F54 is the residue to notice first on this site: a phenylalanine in a loop of the target, with P50, G51 and T55 on the same loop. The target is an MPN domain-containing protein, and the sequence here may be one domain of it. Around F54 lie the loop residues N83, Q84 and V85, strand residues A118 and A119, R154 and P156, and the acidic E171 in a short helix.

Target: MTNPAPLPTSSQPDMFPPLTSPHQEVPLSPYARRTLRRAMNLLERQLREPGVAFTSASATRDWLRLRLVGEEREVFMVLFLDNQVRLIAHEILFTGTISHTEVHPREVVKAALKYNAAAVIVAHNHPSGLAEPSQADRRLTERLKQALDLVDIRLPDHLVVGGMEVVSFAERGWL

The binder is a nanobody, numbered sequentially along the chain shown rather than by an antibody scheme.

Starting binder: EVQLVESGGGVVQPGGSLRLSCVASRITSNILSMAWYRQTPGNQRDWLATIFSSGFTGYADSVKGRFTVSRDNAKNTVYLQMNSLRPEDTALYYCRDNNDGYWGQGTLVTVSS

Here is the predicted structure of the unmutated complex.
């Protein structure tokens, strides 16, 4: 059992790679886990401030990267926003044991109504590490938008996380 | 890098209206959202309103009901319609590209009787 070196505290970019070889997955040290939790808490606190959620270089993308980086399964997460662009809640609504995750628009609508959300951002990961959205992802997004529009809830974006990459449907012009 | 130019500021009497514009150029990807902020001397910039490419908008409580943000995607322009202006709305107004965090130079709004 070895103790990893303390993380640098200064000017390095806030990237989160393992301190060891990329060919081996090493469990995070207790220090690294605490650092990650602190970073996520700081980012989430920022996201709850008015107007902060969903800037493109924003805490939202960083929070999603950190939240989903260790997920071995495909998960589908919903971020609920109010009319001040505050993150008011988030939930994982679907979890798959393989890469085929089925998302039902009715469940997204139910959750959005529960939180009285003005808008939702949806996100999922590709455990492969490749963030490019599939055709199935695009069809799902179209269905979700239609369902949410009927109840006056906006869908400003869908984010796909693959490793440290994040692809935005909105930046692609698909939303 | 995106370049942002605000315009439409000026002097107006209380109760009056102004419409600010923010024109974006040198765009390399779709802009997810644009926001308006304002700053008074000695204070941090305050968020006012955001508009997403989808049309979703959000407003700070201090301006909700008086200010309306809109966008013209064909012109890469975002507008801030300011109604029922009050002296406390006097500030330097900025737009911000939320994709990469660039700011404009600002346009001054003065509300005085």

In the starting pose, the binder's L32 and F52 pack against the target's F54, and the side chain of S33 hydrogen-bonds to F54's backbone. Binder F56 covers A118, A119, R154 and P156, while W47 lies over P50, G51, Q84 and V85. Binder N30 sits against E171, N98 against T55, and Y59 pairs backbone to backbone with N83.

A structure prediction model supplies every pose, and its own rating of the interface decides how each variant fares; nothing is measured. Each variant mutates the template, meaning the best design so far, and replaces it only by faring better.

## Variant 1: L32K/G58Y

L32K/G58Y underperforms the template in silico by a wide margin, so the template stays. In the template, the binder's L32 packs on the target's F54 and D157, and G58 lightly touches N83 and V85. The model cannot place the variant with confidence, so there are no new contacts to read. One plausible factor is that lysine puts a charge where leucine offered an apolar surface to F54.

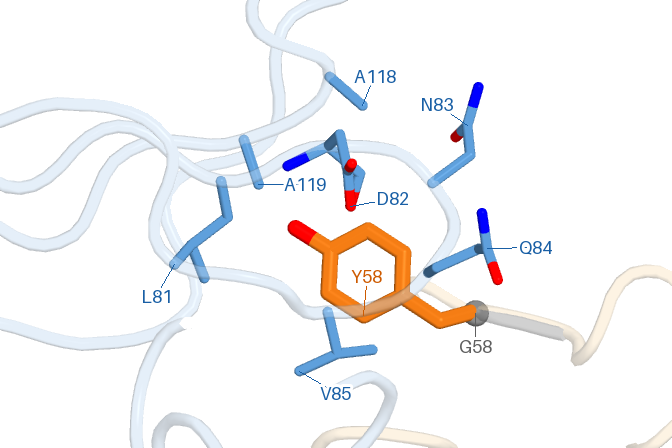
G58Y laid onto the earlier design's pose, old side chain gray, new one orange and target residues blue, including N83, V85 and A119. Here and below, any dashes link polar atoms that lie close in one sampled model; the text counts only contacts that most of the models share.

## Variant 2: L32F/N99S

With L32F/N99S, the modelled interface deteriorates severely and the template is kept. L32 is the same F54 and D157 contact as before; N99 lightly touches the target's A57 and E171. The pose is again too uncertain to interpret. Phenylalanine is bulkier than leucine and may crowd this spot, but the shorter serine at 99 could equally contribute.

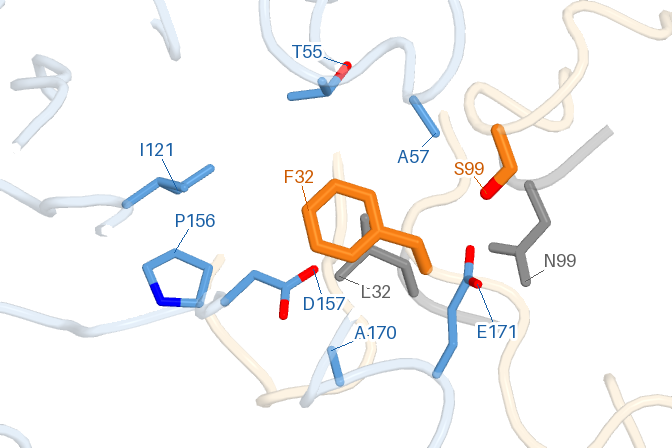
L32F and N99S, drawn with target residues including T55, A57, D157 and E171.

## Variant 3: F56L/D100N

F56L/D100N falls far behind the template in silico and is dropped. The binder's F56 spans the target's A118, A119, R154 and P156, whereas D100 has no steady target contact. No reliable pose emerges for the pair. Leucine is smaller than phenylalanine and has no ring, so it probably covers this patch less well.

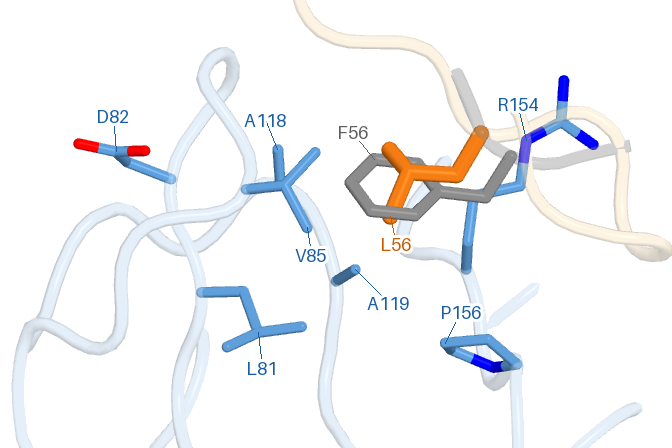
F56L, drawn with target residues including A118, A119, R154 and P156.

## Variant 4: S54Y/N99G

S54Y/N99G is another large loss in the model, and the template carries on. Binder S54 only grazes the target's L155 and P156, and N99 makes light contact with A57 and E171. The prediction does not settle on a dependable pose. Tyrosine is much larger than serine, while glycine removes the asparagine side chain altogether; either change could hurt.

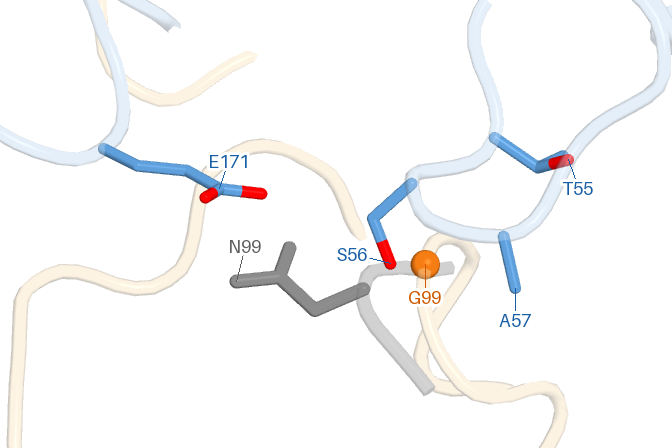
N99G laid onto the earlier design's pose, with the target's T55, S56, A57 and E171.

## Variant 5: T50L/F52L

T50L/F52L underperforms heavily in silico, leaving the template in place. This time the pose is readable. L50 packs on the target's G51, F54 and V85, where T50 had only light contact with G51 and V85. L52 still meets F54 and P156 but gives up V85. Nearby, W47 loses Q84 and V85, L32 trades D157 for A170, and F56 picks up V85. The smaller, non-aromatic L52 may fill the site less well, and the added packing at 50 does not make up for it.

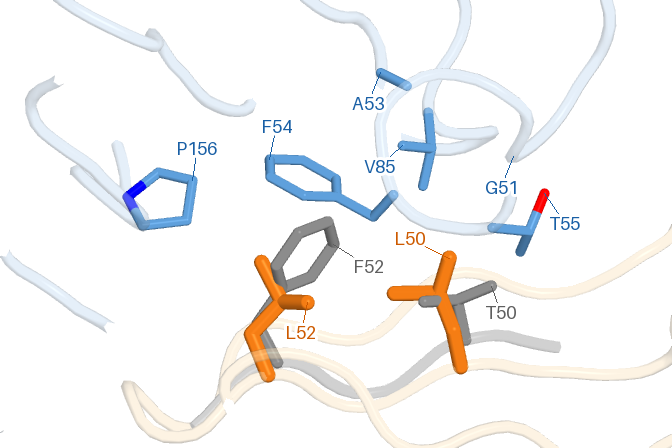
T50L and F52L, drawn with target residues including G51, F54, V85 and P156.

## Variant 6: S29R/N30I

S29R/N30I outperforms the template in silico, and both mutations carry forward. S29 had no steady target contact; R29 packs on the target's E171 and forms a salt bridge with it, despite lying near the like-charged R61. I30 keeps the packing on E171 that N30 had, and W47 loses its contact with V85. The new pairing of opposite charges is the likeliest reason for the gain, though the two mutations are not separated here.

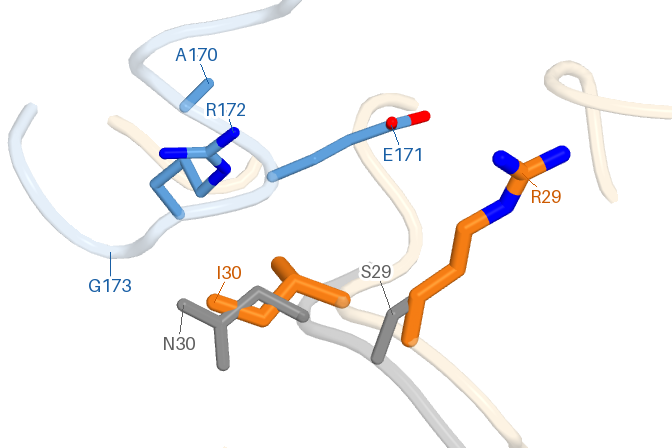
S29R and N30I, with the target's A170, E171, R172 and G173.

## Variant 7: S33F/F52L

Against the new template, S33F/F52L does far worse in the model and is set aside. The side chain of S33 hydrogen-bonds to the backbone of the target's F54, and F52 packs on F54, V85 and P156. Neither replacement can be placed confidently. S33F exchanges a small polar group for a large apolar ring, which may suit this position poorly; F52L again shrinks an aromatic contact.

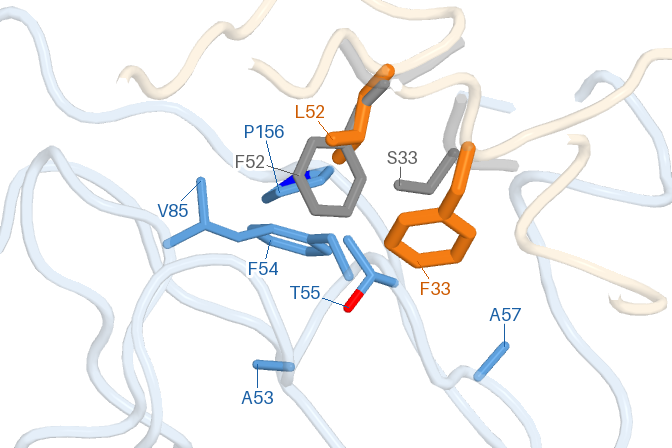
S33F and F52L, drawn with target residues including F54, T55, V85 and P156.

## Variant 8: F56N/R96K

For F56N/R96K, the modelled interface collapses relative to the template, which remains. F56 covers the target's A118, A119, R154 and P156, and the side chain of R96 hydrogen-bonds to the backbone of T55. The variant's contacts cannot be read with any confidence. Asparagine is small and polar, probably a poor substitute for a ring over two alanines and a proline. The share owed to R96K is unknown.

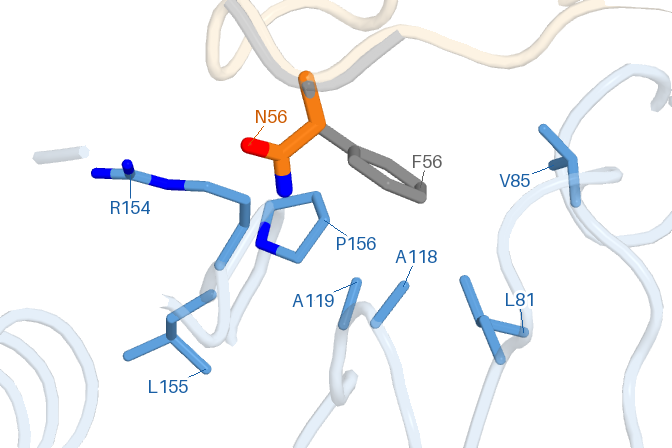
F56N laid onto the earlier design's pose, with target residues including A118, A119, R154 and P156.

## Variant 9: R29T/G58N

R29T/G58N underperforms in silico by a large margin, and the template holds. R29 is the binder's salt-bridge partner for the target's E171, and G58 lies lightly against N83 and V85. The pose is not trustworthy enough to show what replaces them. Threonine has no charge to offer E171, and asparagine adds bulk where glycine had no side chain; both could matter.

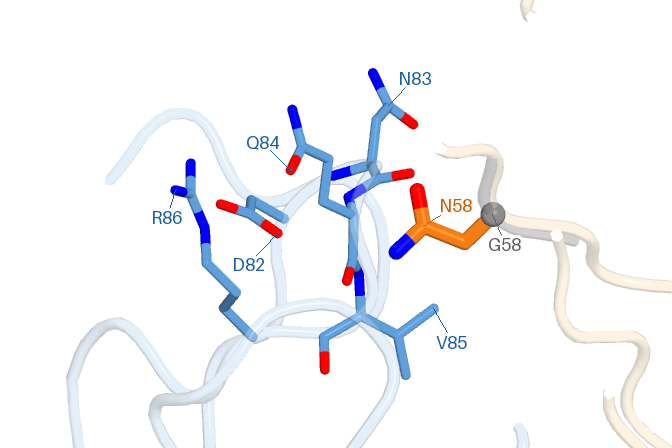
G58N laid onto the earlier design's pose, with target residues including D82, N83, Q84 and V85.

## Variant 10: G58D/N98K

G58D/N98K also ends far below the template in the model and goes no further. In the template, N98 packs on the target's T55 and pairs backbone to backbone with A57, while G58 just reaches N83 and V85. No confident placement is available for the variant. Both mutations add size and charge at close quarters, a reasonable but untested explanation.

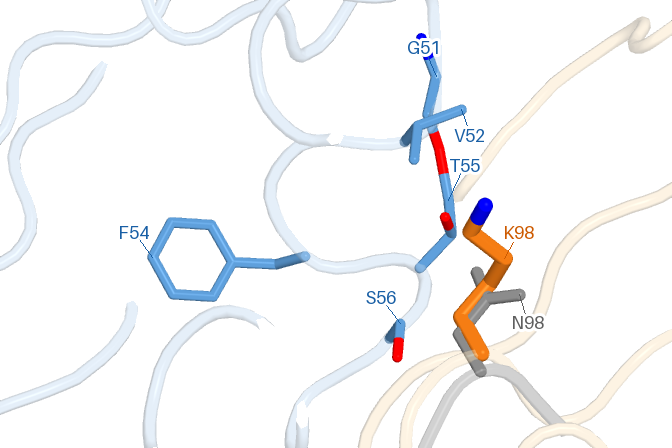
N98K laid onto the earlier design's pose, with target residues including G51, F54 and T55.

## Variant 11: S54V/N99M

S54V/N99M underperforms the template in silico, clearly but less drastically than variant 10, and is not adopted. V54 packs on the target's P156 and L175, M99 packs on E171, and L32 gains A170 and E171. More packing, then, accompanies a weaker prediction, and the contacts do not explain why. One possibility is that apolar methionine is a poor match for charged E171.

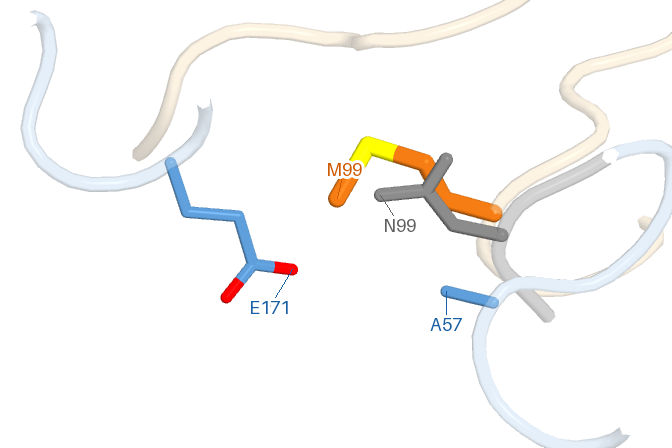
N99M, with the target's A57 and E171.

## Variant 12: R29K/S54Q

The modelled interface deteriorates with R29K/S54Q, again a plain loss, so R29 and S54 stay. K29 preserves both the packing and the salt bridge with the target's E171. Q54 packs on P156 and L175, where S54 had only brushed L155 and P156, and W47 regains V85. Nothing in these contacts accounts for the drop.

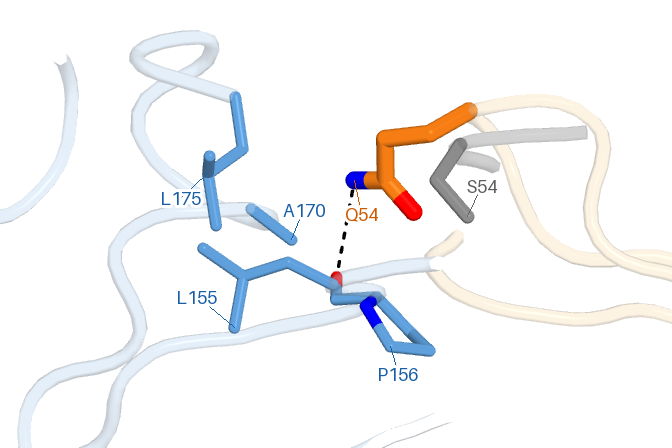
S54Q, with the target's L155, P156, A170 and L175.

## Variant 13: F52Y/G58S

F52Y/G58S is much worse than the template in silico and is discarded. F52 packs on the target's F54, V85 and P156; G58 lightly meets N83 and V85. The model offers no firm pose for either replacement. Tyrosine keeps the ring but adds a polar hydroxyl, which may be unwelcome in this largely apolar contact, and serine gives position 58 a side chain.

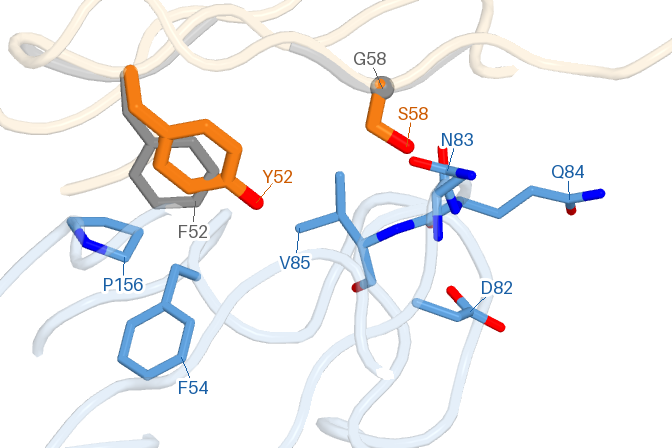
F52Y and G58S laid onto the earlier design's pose, with target residues including F54, N83, V85 and P156.

## Variant 14: L32V/S33Q

L32V/S33Q outperforms the template in silico and becomes the new one. V32 packs on the target's A170 and E171, where L32 made only light contacts. Q33 packs on T55, replacing the hydrogen bond from S33 to F54's backbone. The side chain of T50 now hydrogen-bonds to G51's backbone, but R96 loses its bond to T55's backbone and N98 its packing on T55. With gains and losses mixed, the contacts do not single out a cause. Still, V32 remains apolar and Q33 remains polar.

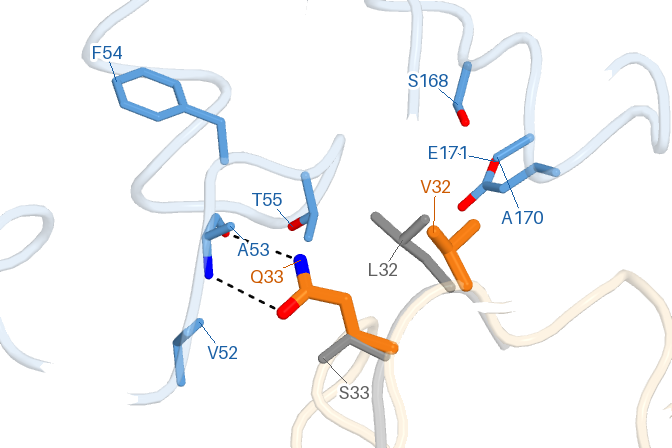
L32V and S33Q, drawn with target residues including F54, T55, A170 and E171.

## Variant 15: R29T/S54L

R29T/S54L underperforms the updated template in silico by a plain margin and is not kept. T29 only skims the target's E171, and the salt bridge is gone; L54 packs on L175 instead of lightly touching P156. Losing the positive charge opposite E171 is the simplest explanation, and the apolar contact at 54 does not compensate for it.

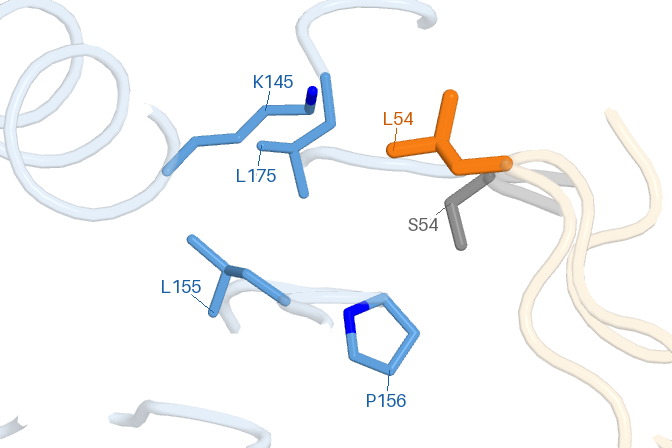
S54L, with the target's K145, L155, P156 and L175.

## Variant 16: F56I/G58D

F56I/G58D drops far below the template in the model, so F56 and G58 remain. F56 still covers the target's A118, A119, R154 and P156, with G58 close to N83 and V85. The variant has no pose worth interpreting. Isoleucine is apolar but lacks the ring's breadth, and aspartate brings both bulk and charge to a glycine position.

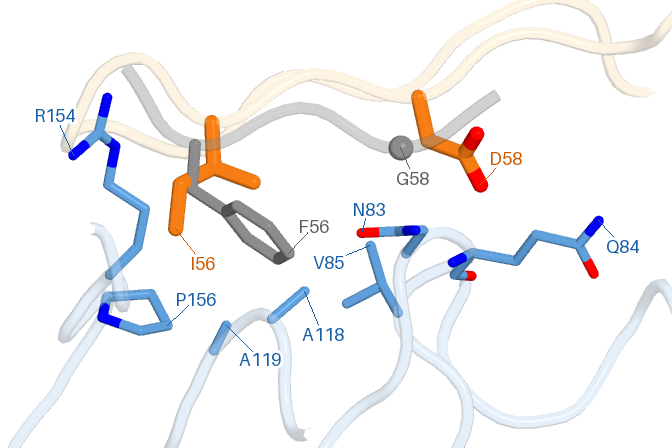
F56I and G58D, drawn with target residues including N83, V85, A118 and R154.

## Variant 17: S54G/G58Y

S54G/G58Y brings a severe deterioration of the modelled interface, and the template stands. Here the contacts can be read. Y58 packs on the target's N83 and V85, and R96 regains its hydrogen bond to T55's backbone. However, F56 loses A118 and A119, and Y59 loses its backbone pairing with N83. The bulky Y58 may displace its neighbours. G54 lightly touches L175.

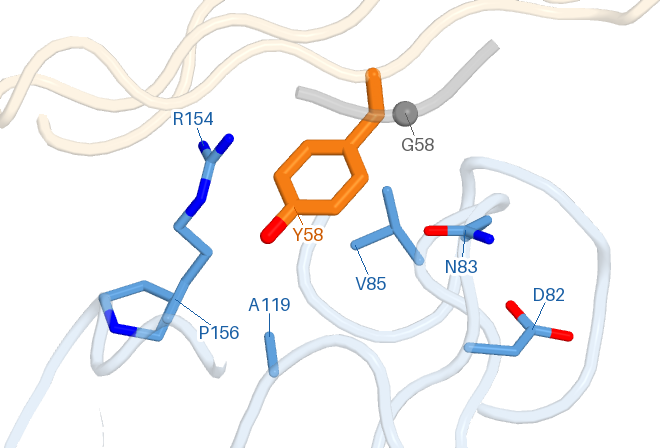
G58Y, drawn with target residues including N83, V85, A119 and R154.

## Best design and what the target wants

The best design is the template from variant 14, carrying S29R/N30I/L32V/S33Q. Its modelled interface is confident and far better than the start's.

Final binder: EVQLVESGGGVVQPGGSLRLSCVASRITRIIVQMAWYRQTPGNQRDWLATIFSSGFTGYADSVKGRFTVSRDNAKNTVYLQMNSLRPEDTALYYCRDNNDGYWGQGTLVTVSS

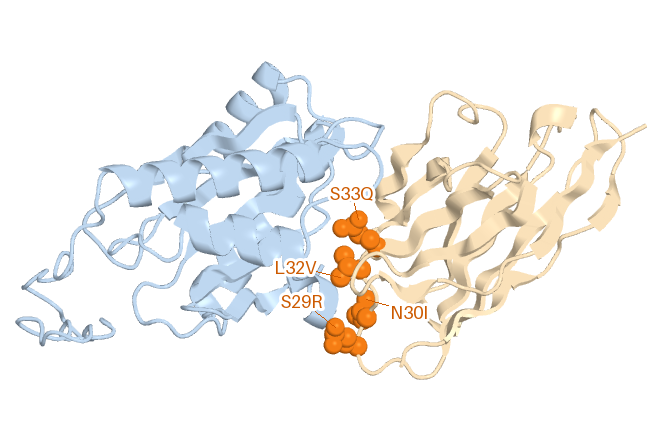
The whole final complex, target pale blue and binder pale orange, with S29R, N30I, L32V and S33Q as orange spheres.

The predictions favor a binder that keeps large aromatics at 52 and 56. F52 meets the target's A53, V85 and P156 in the final pose, and F56 covers A118, A119, R154 and P156. Every replacement tried at either position, even tyrosine at 52, accompanies a large loss, though always alongside a second mutation.

Opposite E171, they favor a positive charge at 29. Threonine there goes with losses, but so does lysine, which keeps the salt bridge, so charge may not be the whole story. I30 and V32 add apolar packing beside it. At 32, lysine and phenylalanine both appear in failed pairs; at 33, polar glutamine appears in a successful pair and phenylalanine in a poor one.

Glycine is the safest choice at 58, since every side chain tried there comes with a large loss. Serine is best left at 54, where extra packing never coincides with a gain. N98 and N99 also merit keeping: their side chains hydrogen-bond to G51's backbone and to E171 in the final pose, and no replacement tried at either helps. W47, T50, Y59 and D61 complete the predicted interface around G51, N83 and Q84.

The broader lesson is that added contacts alone do not predict a better result here. What to avoid is bulk at 58, shrinking the rings at 52 and 56, and giving up the charge facing E171.